# Shaping a nanobody against a bacterial metal transport protein

The starting design is a nanobody modelled against a bacterial manganese/iron transport system ATP-binding protein, with all three binding loops (CDRs) and part of its framework resting on the target. Every structure and binding outcome here comes from computation, not measurement.

Target sequence: MVGIIGPNGAGKTTLLTLVNGLGKLLQGRVEVLGYSLQKGCPAFLRRRIGYVPQIQNIDPRMPVSVREVVMMGRYGRLGLLRRPGPADRRVVDSMLQLVGMSHLASRPIGHLSGGEQQRVAIARALAQEPEILLLDEPTAALDRRARVEIMTLVSEIHRSRHLTTLMVTHELKTAAAVCDRLILMKEGRIWAQGTPAEVLREEVLDLLFGGENMMENAIALQ

Starting nanobody: QVQLVESGGGLVQSGDSLRLSCTASGRKVRYLDMGWYRQAPGKRRELVADISIFGYTYYADSVKGRFTISRDNTKDTVYLQMNSLKPEDTAVYYCNAEGLPGFKDYWGKGTQVTVSS

Predicted starting complex, target first:
């Protein structure tokens, strides 16, 4: 599991979304699962990449059920002219069970806590049956207890389903506990990368703070 | 080995402002995620605000728009600016620091804030 860390505005979400083609590649090169994304991310590749966006408040009056939200993860596999069938329903129910939300499957999504809504968003991404899971600040709007619960869930899913997982976060203690490697970004550039023990050192973080006022001409991602 | 010392508490009137300070010794604040908790009599300690080493902030709903957390890494100090204080803000306020992985968390002794009506 790879964690992308750094200050706000460092380009973390931009880097994350280059992987699934949601972000525009301006220069350099991105390769995913052996395919170059110079011409964008083709649909067959995008279906293999799950995306959990940053939490946003949902209107409590939204009539969409938990099950319906998770079912949205199946539509990318179905193509434009195919409707969900029994197999798709079984995947959705399995993902709801995996995230501990089966008992609330009929509940309107707007009635859930932030932590519960995040579990549903993770289930929706997993219903796609991805090989790569991308998470953008999965705990940012949550209290400390809920942050731990969500990060524990993500770590368990990553291991049990053998995913390649990339996560943007600003929570260093949690990132160090669940990630094998960290990428430290500042001002659109990679400043350091390695294991948590290699990156989360005072001398590495001092380079970040010491360079805060000027952007160096670092090597762009290629 | 890290010590946290809070200051700036006191007795104020409803609607007043206070600024709490927390100064760390034994470690640079820039490497610490810092937070303020409070505990009213008979209640559990609750998170009021925190600030990460990258400057990300969190506020409890009860204080959003009234309180501001900030840090000065050159003085190894974290501040809580408390505006529009209410009687329900009356509590002992504790500074908290979370270190890098492998280091334990630290707490200050607390400073009393009392808001009279």
């Amino acid at each position: 599991m790879v964690g992308i860390i750094g200050p706000n505005g460092a380009g973390k979400t931009t880097l994350l979304t280059l992987v699934n083609g949601l972000g525009k590649l301006l220069q350099g090169r991105v390769e995913v699962l052996g395919y170059s994304l110079q011409k964008g991310c083709p649909a067959f590749l995008r279906r293999r990449i799950g995306y959990v966006p940053q939490i946003q408040n949902i209107d409590p009056r939204m009539p969409v059920s938990v099950r319906e939200v998770v079912m949205m993860g199946r539509y990318g596999r179905l193509g434009l002219l195919r409707r969900p069938g029994p197999a798709d329903r079984r995947v959705v129910d399995s993902m709801l069970q995996l995230v501990g939300m089966s008992h609330l499957a009929s509940r309107p999504i707007g009635h859930l806590s932030g932590g519960e809504q995040q579990r549903v968003a993770i289930a929706r991404a997993l219903a796609q049956e991805p090989e790569i899971l991308l998470l953008d600040e999965p705990t940012a709007a949550l209290d400390r207890r809920a942050r731990v619960e969500i990060m524990t869930l993500v770590s368990e899913i990553h291991r049990s389903r053998h995913l390649t997982t990339l996560m943007v976060t600003h929570e260093l203690k949690t990132a160090a506990a669940v990630c094998d490697r960290l990428i430290l970004m500042k001002e659109g550039r990679i400043w350091a990368q390695g294991t948590p023990a290699e990156v989360l050192r005072e001398e590495v973080l001092d380079l970040l703070f010491g360079g805060e006022n000027m952007m160096e001409n670092a090597i762009a991602l290629q | 080995q890290v010590q946290l010392v809070e200051s700036g508490g006191g007795l104020v009137q409803s609607g007043d402002s206070l600024r709490l300070s927390c100064t760390a010794s034994g470690r640079k604040v820039r490497y610490l995620d810092m937070g303020w908790y409070r505990q009213a009599p008979g209640k559990r300690r609750e998170l009021v605000a925190d600030i990460s080493i990258f400057g990300y902030t969190y506020y409890a709903d009860s204080v959003k728009g009234r309180f501001t957390i900030s840090r000065d890494n050159t003085k190894d100090t974290v501040y809580l600016q408390m505006n529009s204080l209410k009687p329900e803000d009356t509590a002992v306020y504790y500074c908290n620091a979370e270190g890098l992985p492998g280091f334990k968390d630290y707490w200050g002794k607390g400073t009393q804030v009392t808001v009279s009506s």

Residues are numbered sequentially along each chain, not by an antibody scheme.

In CDR1, R27 and R30 form salt bridges with target E202 and D206, and Y31 lies against the same helix. CDR2 places F54 among target L172, L184 and L208, while Y56 reaches the target loop around N8. In CDR3, L100 and P101 make hydrophobic contacts, and D105 pairs with target K173. Binder Y37, L47, D50 and E98 gather around target R144.

Each round mutates the working design, meaning the best one so far.

## Round 1: S52N and G102D

The S52N/G102D mutant should bind the target more avidly than the starting design. Where serine only grazes target H170, the longer N52 hydrogen-bonds to its backbone. Position 102 has no lasting contact either way, but CDR3 rearranges: E98 replaces D105 as the partner of target K173, F103 meets target L172, and P101 loses its packing. Either change could explain the gain, and both enter the working design.

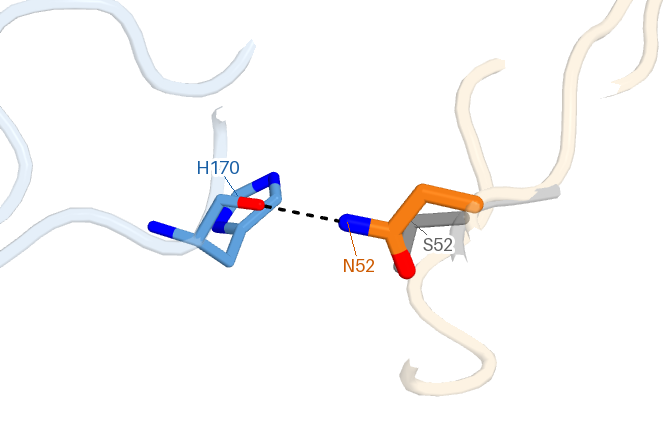
S52N beside target H170, with the old side chain in gray, the new one in orange and the target in blue. These views use one predicted model apiece and draw its polar contacts as dashes; the text follows the consensus of the predictions, so the two can differ.

## Round 2: L100V and K104P

Carrying L100V and K104P, the modelled complex appears about as stable as that of the working design. The shorter valine keeps target L200 but lets go of L205, and position 104 stays clear of the interface. New contacts elsewhere, including binder F54 against target F209, may compensate. Neither mutation is kept.

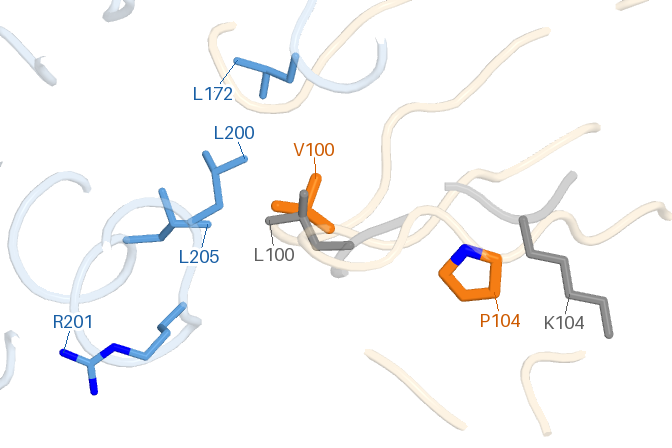
L100V and K104P with target L172, L200, R201 and L205.

## Round 3: R30M and N96R

For mutant R30M/N96R, predicted binding is essentially preserved. Methionine lies against target F209 as arginine did, so that contact seems not to need a charge. R96 brings a positive charge near target K173, normally a liability, yet the pair shows no net cost. The working design is unchanged.

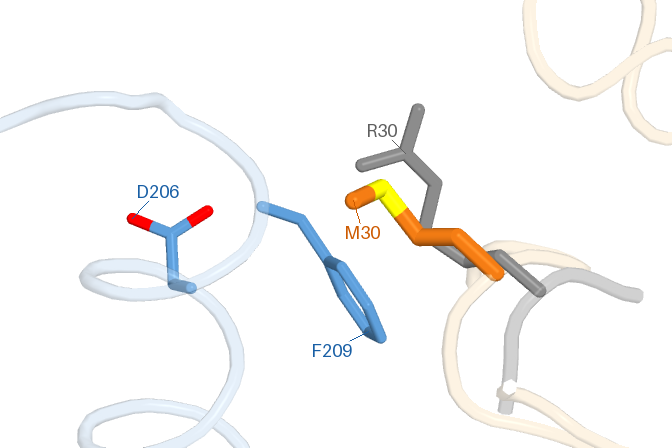
R30M with target D206 and F209.

## Round 4: F103W and D105E

The F103W/D105E mutant is expected to bind more avidly than the working design. Tryptophan keeps phenylalanine's contacts with target L172 and K173 but gives up A176 and L200. E105 just reaches target R144, whereas D105 had no steady partner.

Elsewhere, binder Y56 gains a hydrogen bond to the target G6 backbone, and F54 and L100 add packing, although R27 loses its salt bridge. The benefit may therefore be partly indirect. Both mutations carry forward.

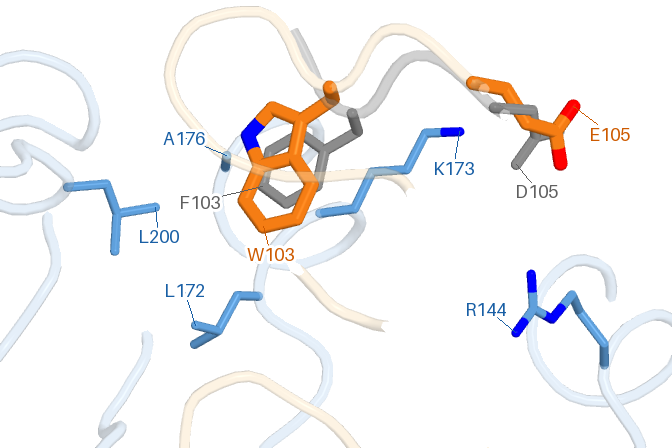
F103W and D105E with target R144, L172, K173, A176 and L200.

## Round 5: Y56N and L100V

With Y56N and L100V, the computed complex appears more stable than that of the working design. Asparagine gives up tyrosine's contacts with target P7 and K12, but hydrogen-bonds to N8 and the G6 backbone while staying against H170. V100 retains target L200, R201 and L205, dropping E202, which pairs with binder R27 again.

A compact amide plausibly suits this polar loop. L100V brought no gain in round 2, which points toward Y56N, though the context differed. Both join the working design.

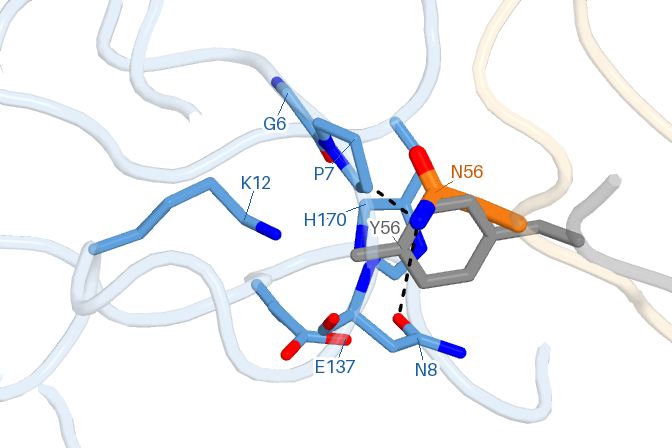
Y56N among target G6, P7, N8, K12 and H170.

## Round 6: D33F and I53S

For mutant D33F/I53S, predicted binding is greatly diminished. I53 lies against target L172, L205 and F209, whereas serine only skims L205. F33 packs against target L172, which aspartate hardly reached. Uncovering the hydrophobic patch is a likely cost, and removing an acid near target K173 may add to it. Both mutations are dropped.

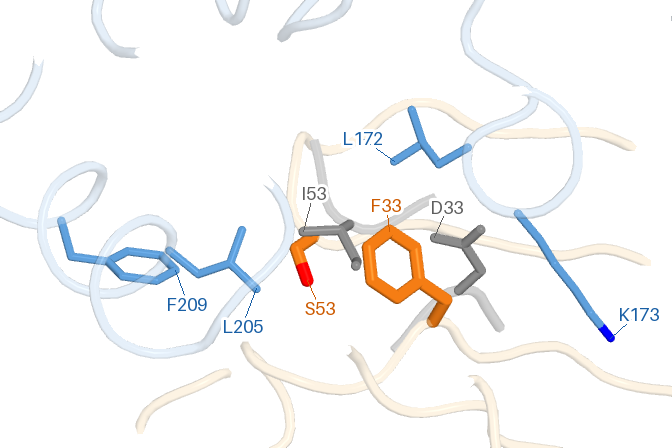
I53S and D33F with target L172, K173, L205 and F209.

## Round 7: I53H and F54W

The I53H/F54W mutant should bind far less avidly than the working design. Binder I53 and F54 cover a hydrophobic surface, with F54 nestled between target residues I5 to P7 and a cluster of leucines. The mutant cannot be placed reliably, so its contacts are unknown. Added polarity at 53 or bulk at 54 might spoil the fit. Neither is kept.

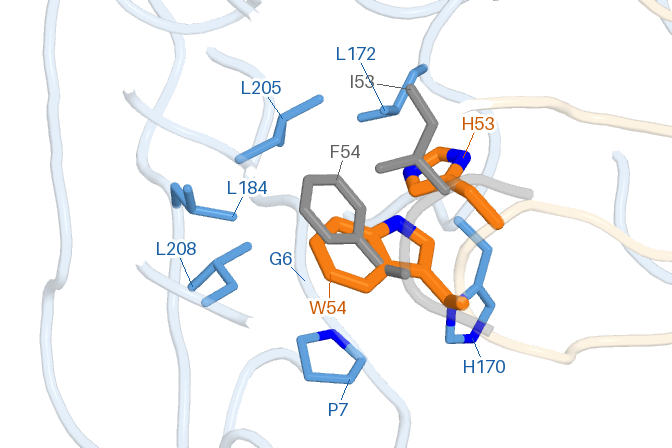
F54W and I53H with target G6, P7, H170, L172, L184, L205 and L208.

## Round 8: N52K and W103F

Carrying N52K and W103F, the modelled complex appears less stable. Lysine trades the hydrogen bond to the target H170 backbone and the packing against L172 for a salt bridge with E171, while approaching the like charge of target R147. F103 regains target A176 and L200, but binder I53 and F54 lose some packing. The new contacts apparently fail to repay these costs, and the working design stands.

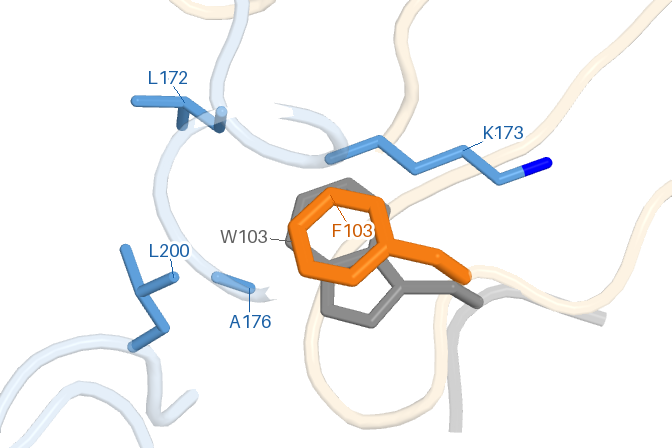
W103F with target L172, K173, A176 and L200.

## Round 9: D33V and W103E

For mutant D33V/W103E, computed binding falls sharply. Before mutation, W103 rests on target L172 and K173, and D33 sits at their edge. No dependable arrangement emerges afterward, so any explanation is tentative: glutamate could in principle pair with the lysine, but it lacks a ring's broad packing surface. The pair is discarded.

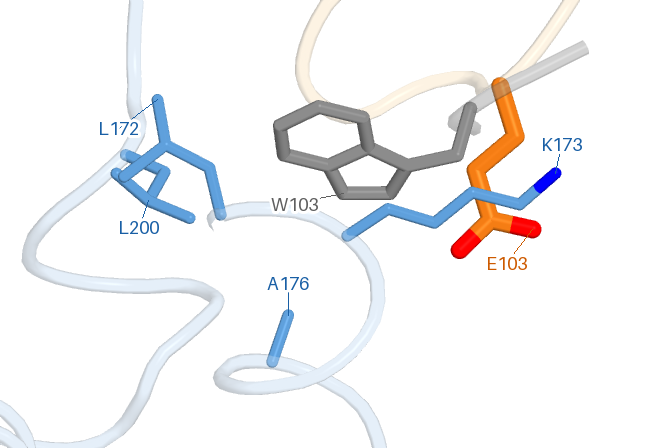
W103E with target L172, K173, A176 and L200.

## Round 10: N56S and W103L

The N56S/W103L mutant is predicted to bind much less avidly than the working design. Serine keeps target N8 and H170 but misses the G6 backbone, and leucine keeps target K173 but loses L172. Binder N52 and F54 also shed packing. Both replacements may simply be too small, and neither carries forward.

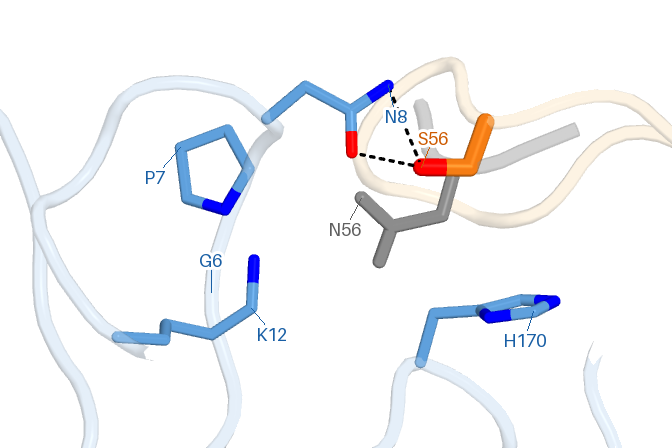
N56S among target G6, P7, N8, K12 and H170.

## Round 11: I53V and N56Y

With I53V and N56Y, the predicted complex appears less stable. Valine is only one carbon smaller than isoleucine, yet it loses target L205 and F209, keeping L172. Tyrosine recovers target P7 and K12 but lacks asparagine's bond to the G6 backbone. The result is consistent with rounds 5 and 6, without separating the two effects. The working design stays.

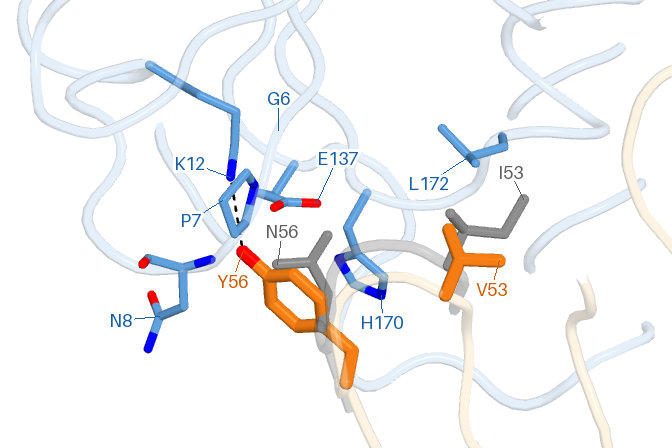
N56Y and I53V with target G6, P7, N8, K12, H170 and L172.

## Round 12: Y31N and N56H

For mutant Y31N/N56H, predicted binding is diminished. N31 holds only target E202, losing tyrosine's packing along L205 and D206 and its hydrogen bond to D206. H56 hydrogen-bonds to target N8 and H170, but not to the G6 backbone. Either loss could matter, and both mutations are set aside.

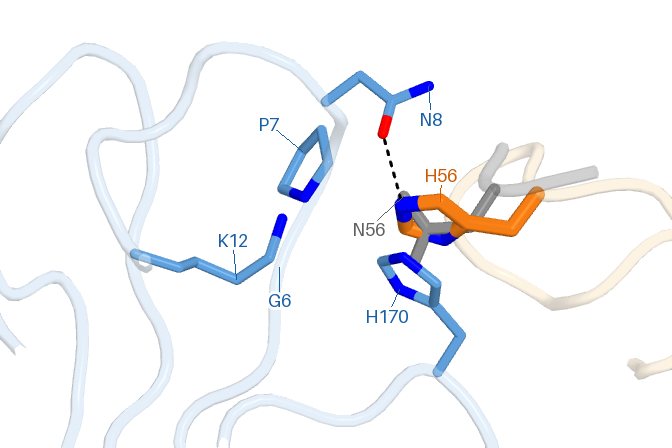
N56H among target G6, P7, N8, K12 and H170.

## Round 13: D33L and W103F

The D33L/W103F mutant should bind less avidly than the working design. Both positions gain contacts: L33 settles on target L172, and F103 adds target A176 and L200. Meanwhile, binder I53 loses target F209, F54 loses target L200, and N56 loses its backbone hydrogen bond. Extra packing here may come at the expense of CDR2. Neither mutation is kept.

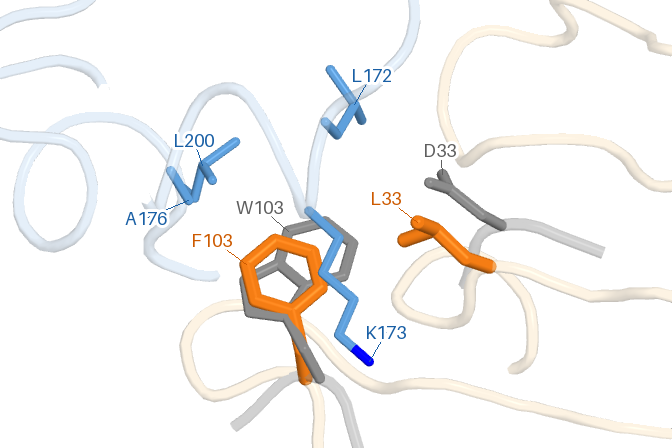
W103F and D33L with target L172, K173, A176 and L200.

## Round 14: I53W and N56H

Carrying I53W and N56H, the modelled complex appears far less stable. Tryptophan covers isoleucine's patch and extends to target L200, but binder F54 loses that same leucine, and N52 and V100 lose packing too. This suggests the large ring crowds its neighbors. H56 again misses the target G6 backbone. The working design is retained.

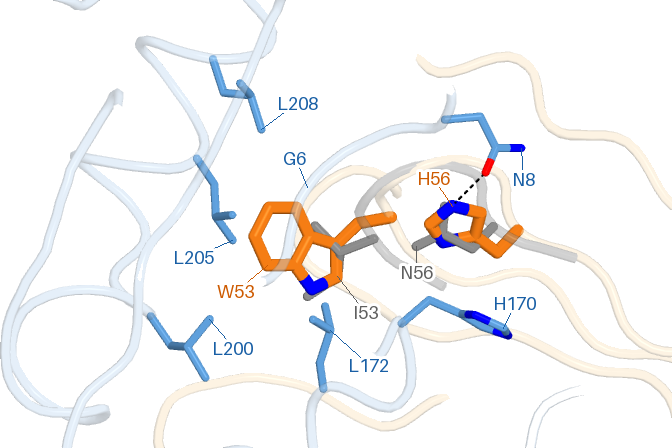
N56H and I53W with target G6, N8, H170, L172, L200 and L205.

## Round 15: D33V and V100W

For mutant D33V/V100W, expected binding is strongly diminished. V33 loses even aspartate's light touch on the target. W100 keeps valine's partners and adds target E202 and a hydrogen bond to the L200 backbone. However, binder R27 loses its salt bridge, and N52 and I53 lose packing. Bulk at 100, the missing acid at 33, or both could be responsible. Both are dropped.

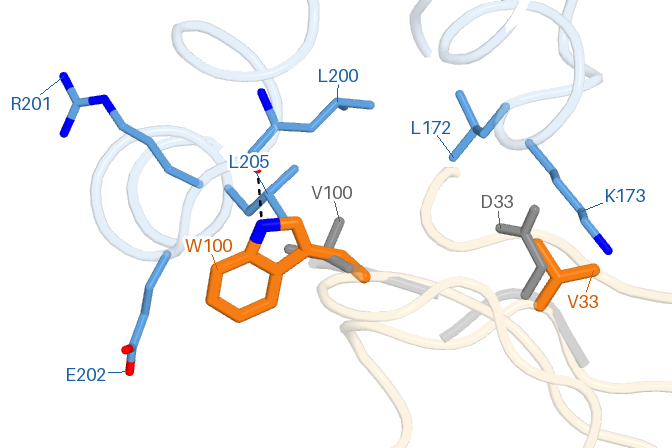
V100W and D33V with target L172, K173, L200, R201, E202 and L205.

## Round 16: I53W and E105D

The I53W/E105D mutant is expected to bind far less avidly than the working design. W53 again reaches target L200 as binder F54 loses it, and this time it also gives up target F209. The shorter D105 loses glutamate's salt bridge with target R144 and only brushes K173. Preserving hydrophobicity or charge seems insufficient when size changes. Neither mutation carries forward.

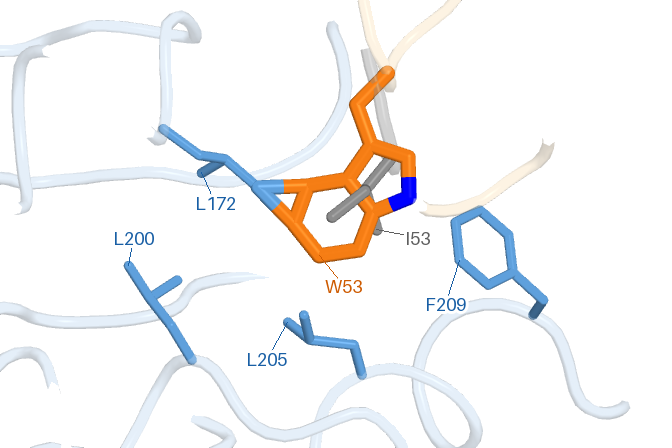
I53W with target L172, L200, L205 and F209.

## Round 17: R30Y and N56Q

With R30Y and N56Q, the computed complex appears about as stable as that of the working design. Tyrosine replaces the salt bridge to target D206 with a hydrogen bond, keeps F209 and adds L205. Glutamine preserves the bonds to target G6 and N8 and adds one to H170, suggesting that either amide fits. With no clear gain, the working design stands.

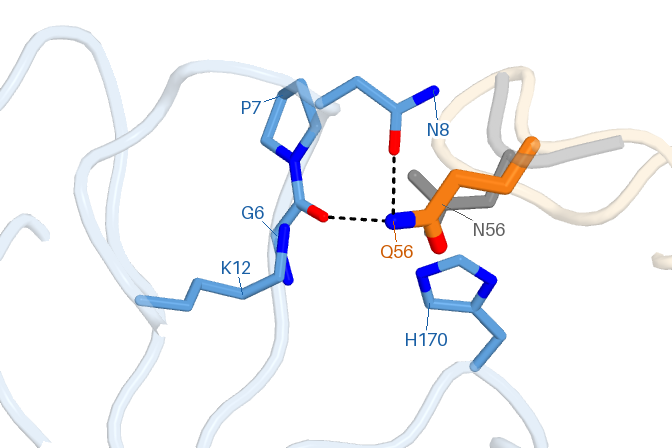
N56Q among target G6, P7, N8, K12 and H170.

## Round 18: R30P and F54G

For mutant R30P/F54G, predicted binding is severely diminished. Glycine leaves the hydrophobic pocket of F54 unfilled, only grazing target N8 and H170. Proline touches target L205 and D206 but cannot form arginine's salt bridge. The nanobody shifts, and its Y31 loses its hold on the target helix. Removing the aromatic anchor is the likelier cause, although proline may also distort CDR1. Neither is kept.

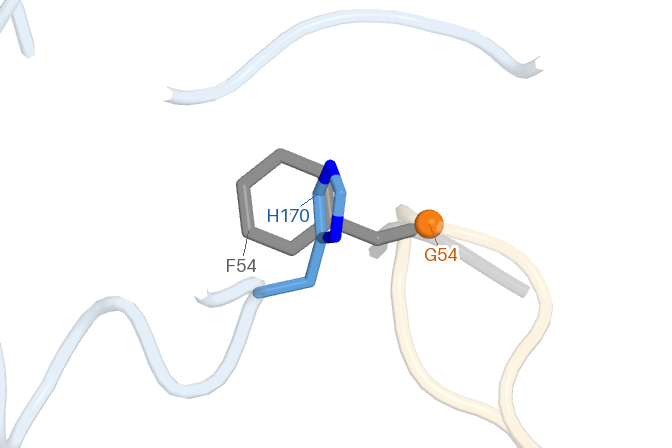
F54G near target H170, with the old binder laid onto the new pose.

## The resulting design

The best design overall comes from round 5. It carries S52N, Y56N, L100V, G102D, F103W and D105E, and is predicted to bind far better than the start, with a confidently modelled interface.

Final nanobody: QVQLVESGGGLVQSGDSLRLSCTASGRKVRYLDMGWYRQAPGKRRELVADINIFGNTYYADSVKGRFTISRDNTKDTVYLQMNSLKPEDTAVYYCNAEGVPDWKEYWGKGTQVTVSS

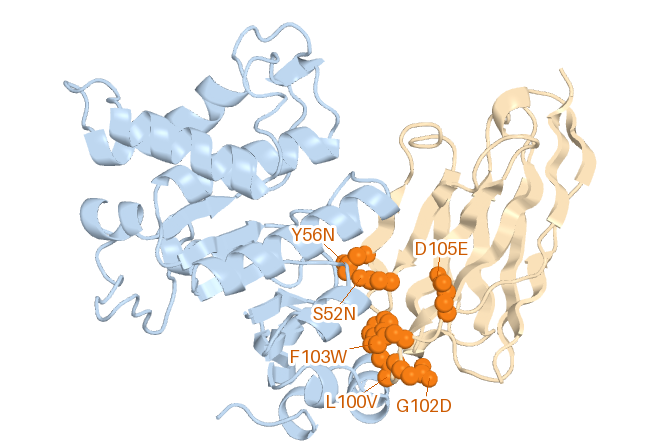
The whole final complex, with the target in pale blue, the binder in pale orange and the side chains that differ from the start as orange spheres.

## What this target wants

Because the mutations come in pairs, preferences at single positions are inferences.

The predictions favor a closely fitted hydrophobic center in CDR2: isoleucine at 53 against target L172, L205 and F209, and phenylalanine at 54 in the adjoining leucine-rich pocket. On either side, they favor amides that reach the target backbone, with asparagine at 52 for H170, and asparagine or glutamine at 56 for G6.

In CDR3, they favor a modest aliphatic residue at 100, tryptophan at 103 over target L172 and K173, and glutamate at 105 to reach target R144. Binder D50 and E98 also meet this basic region, while R27, R30 and Y31 hold the acidic target helix at E202 and D206. Binder position 30 appears tolerant, accepting methionine or tyrosine.

The predictions argue against shrinking or enlarging binder residues 53 and 54, removing the ring at 31 or 103, and placing lysine at 52 near target R147. Every pair that makes binder D33 hydrophobic also fares worse, though its sparse contacts do not explain why. Above all, they disfavor new contacts that come at the cost of the fit of CDR2.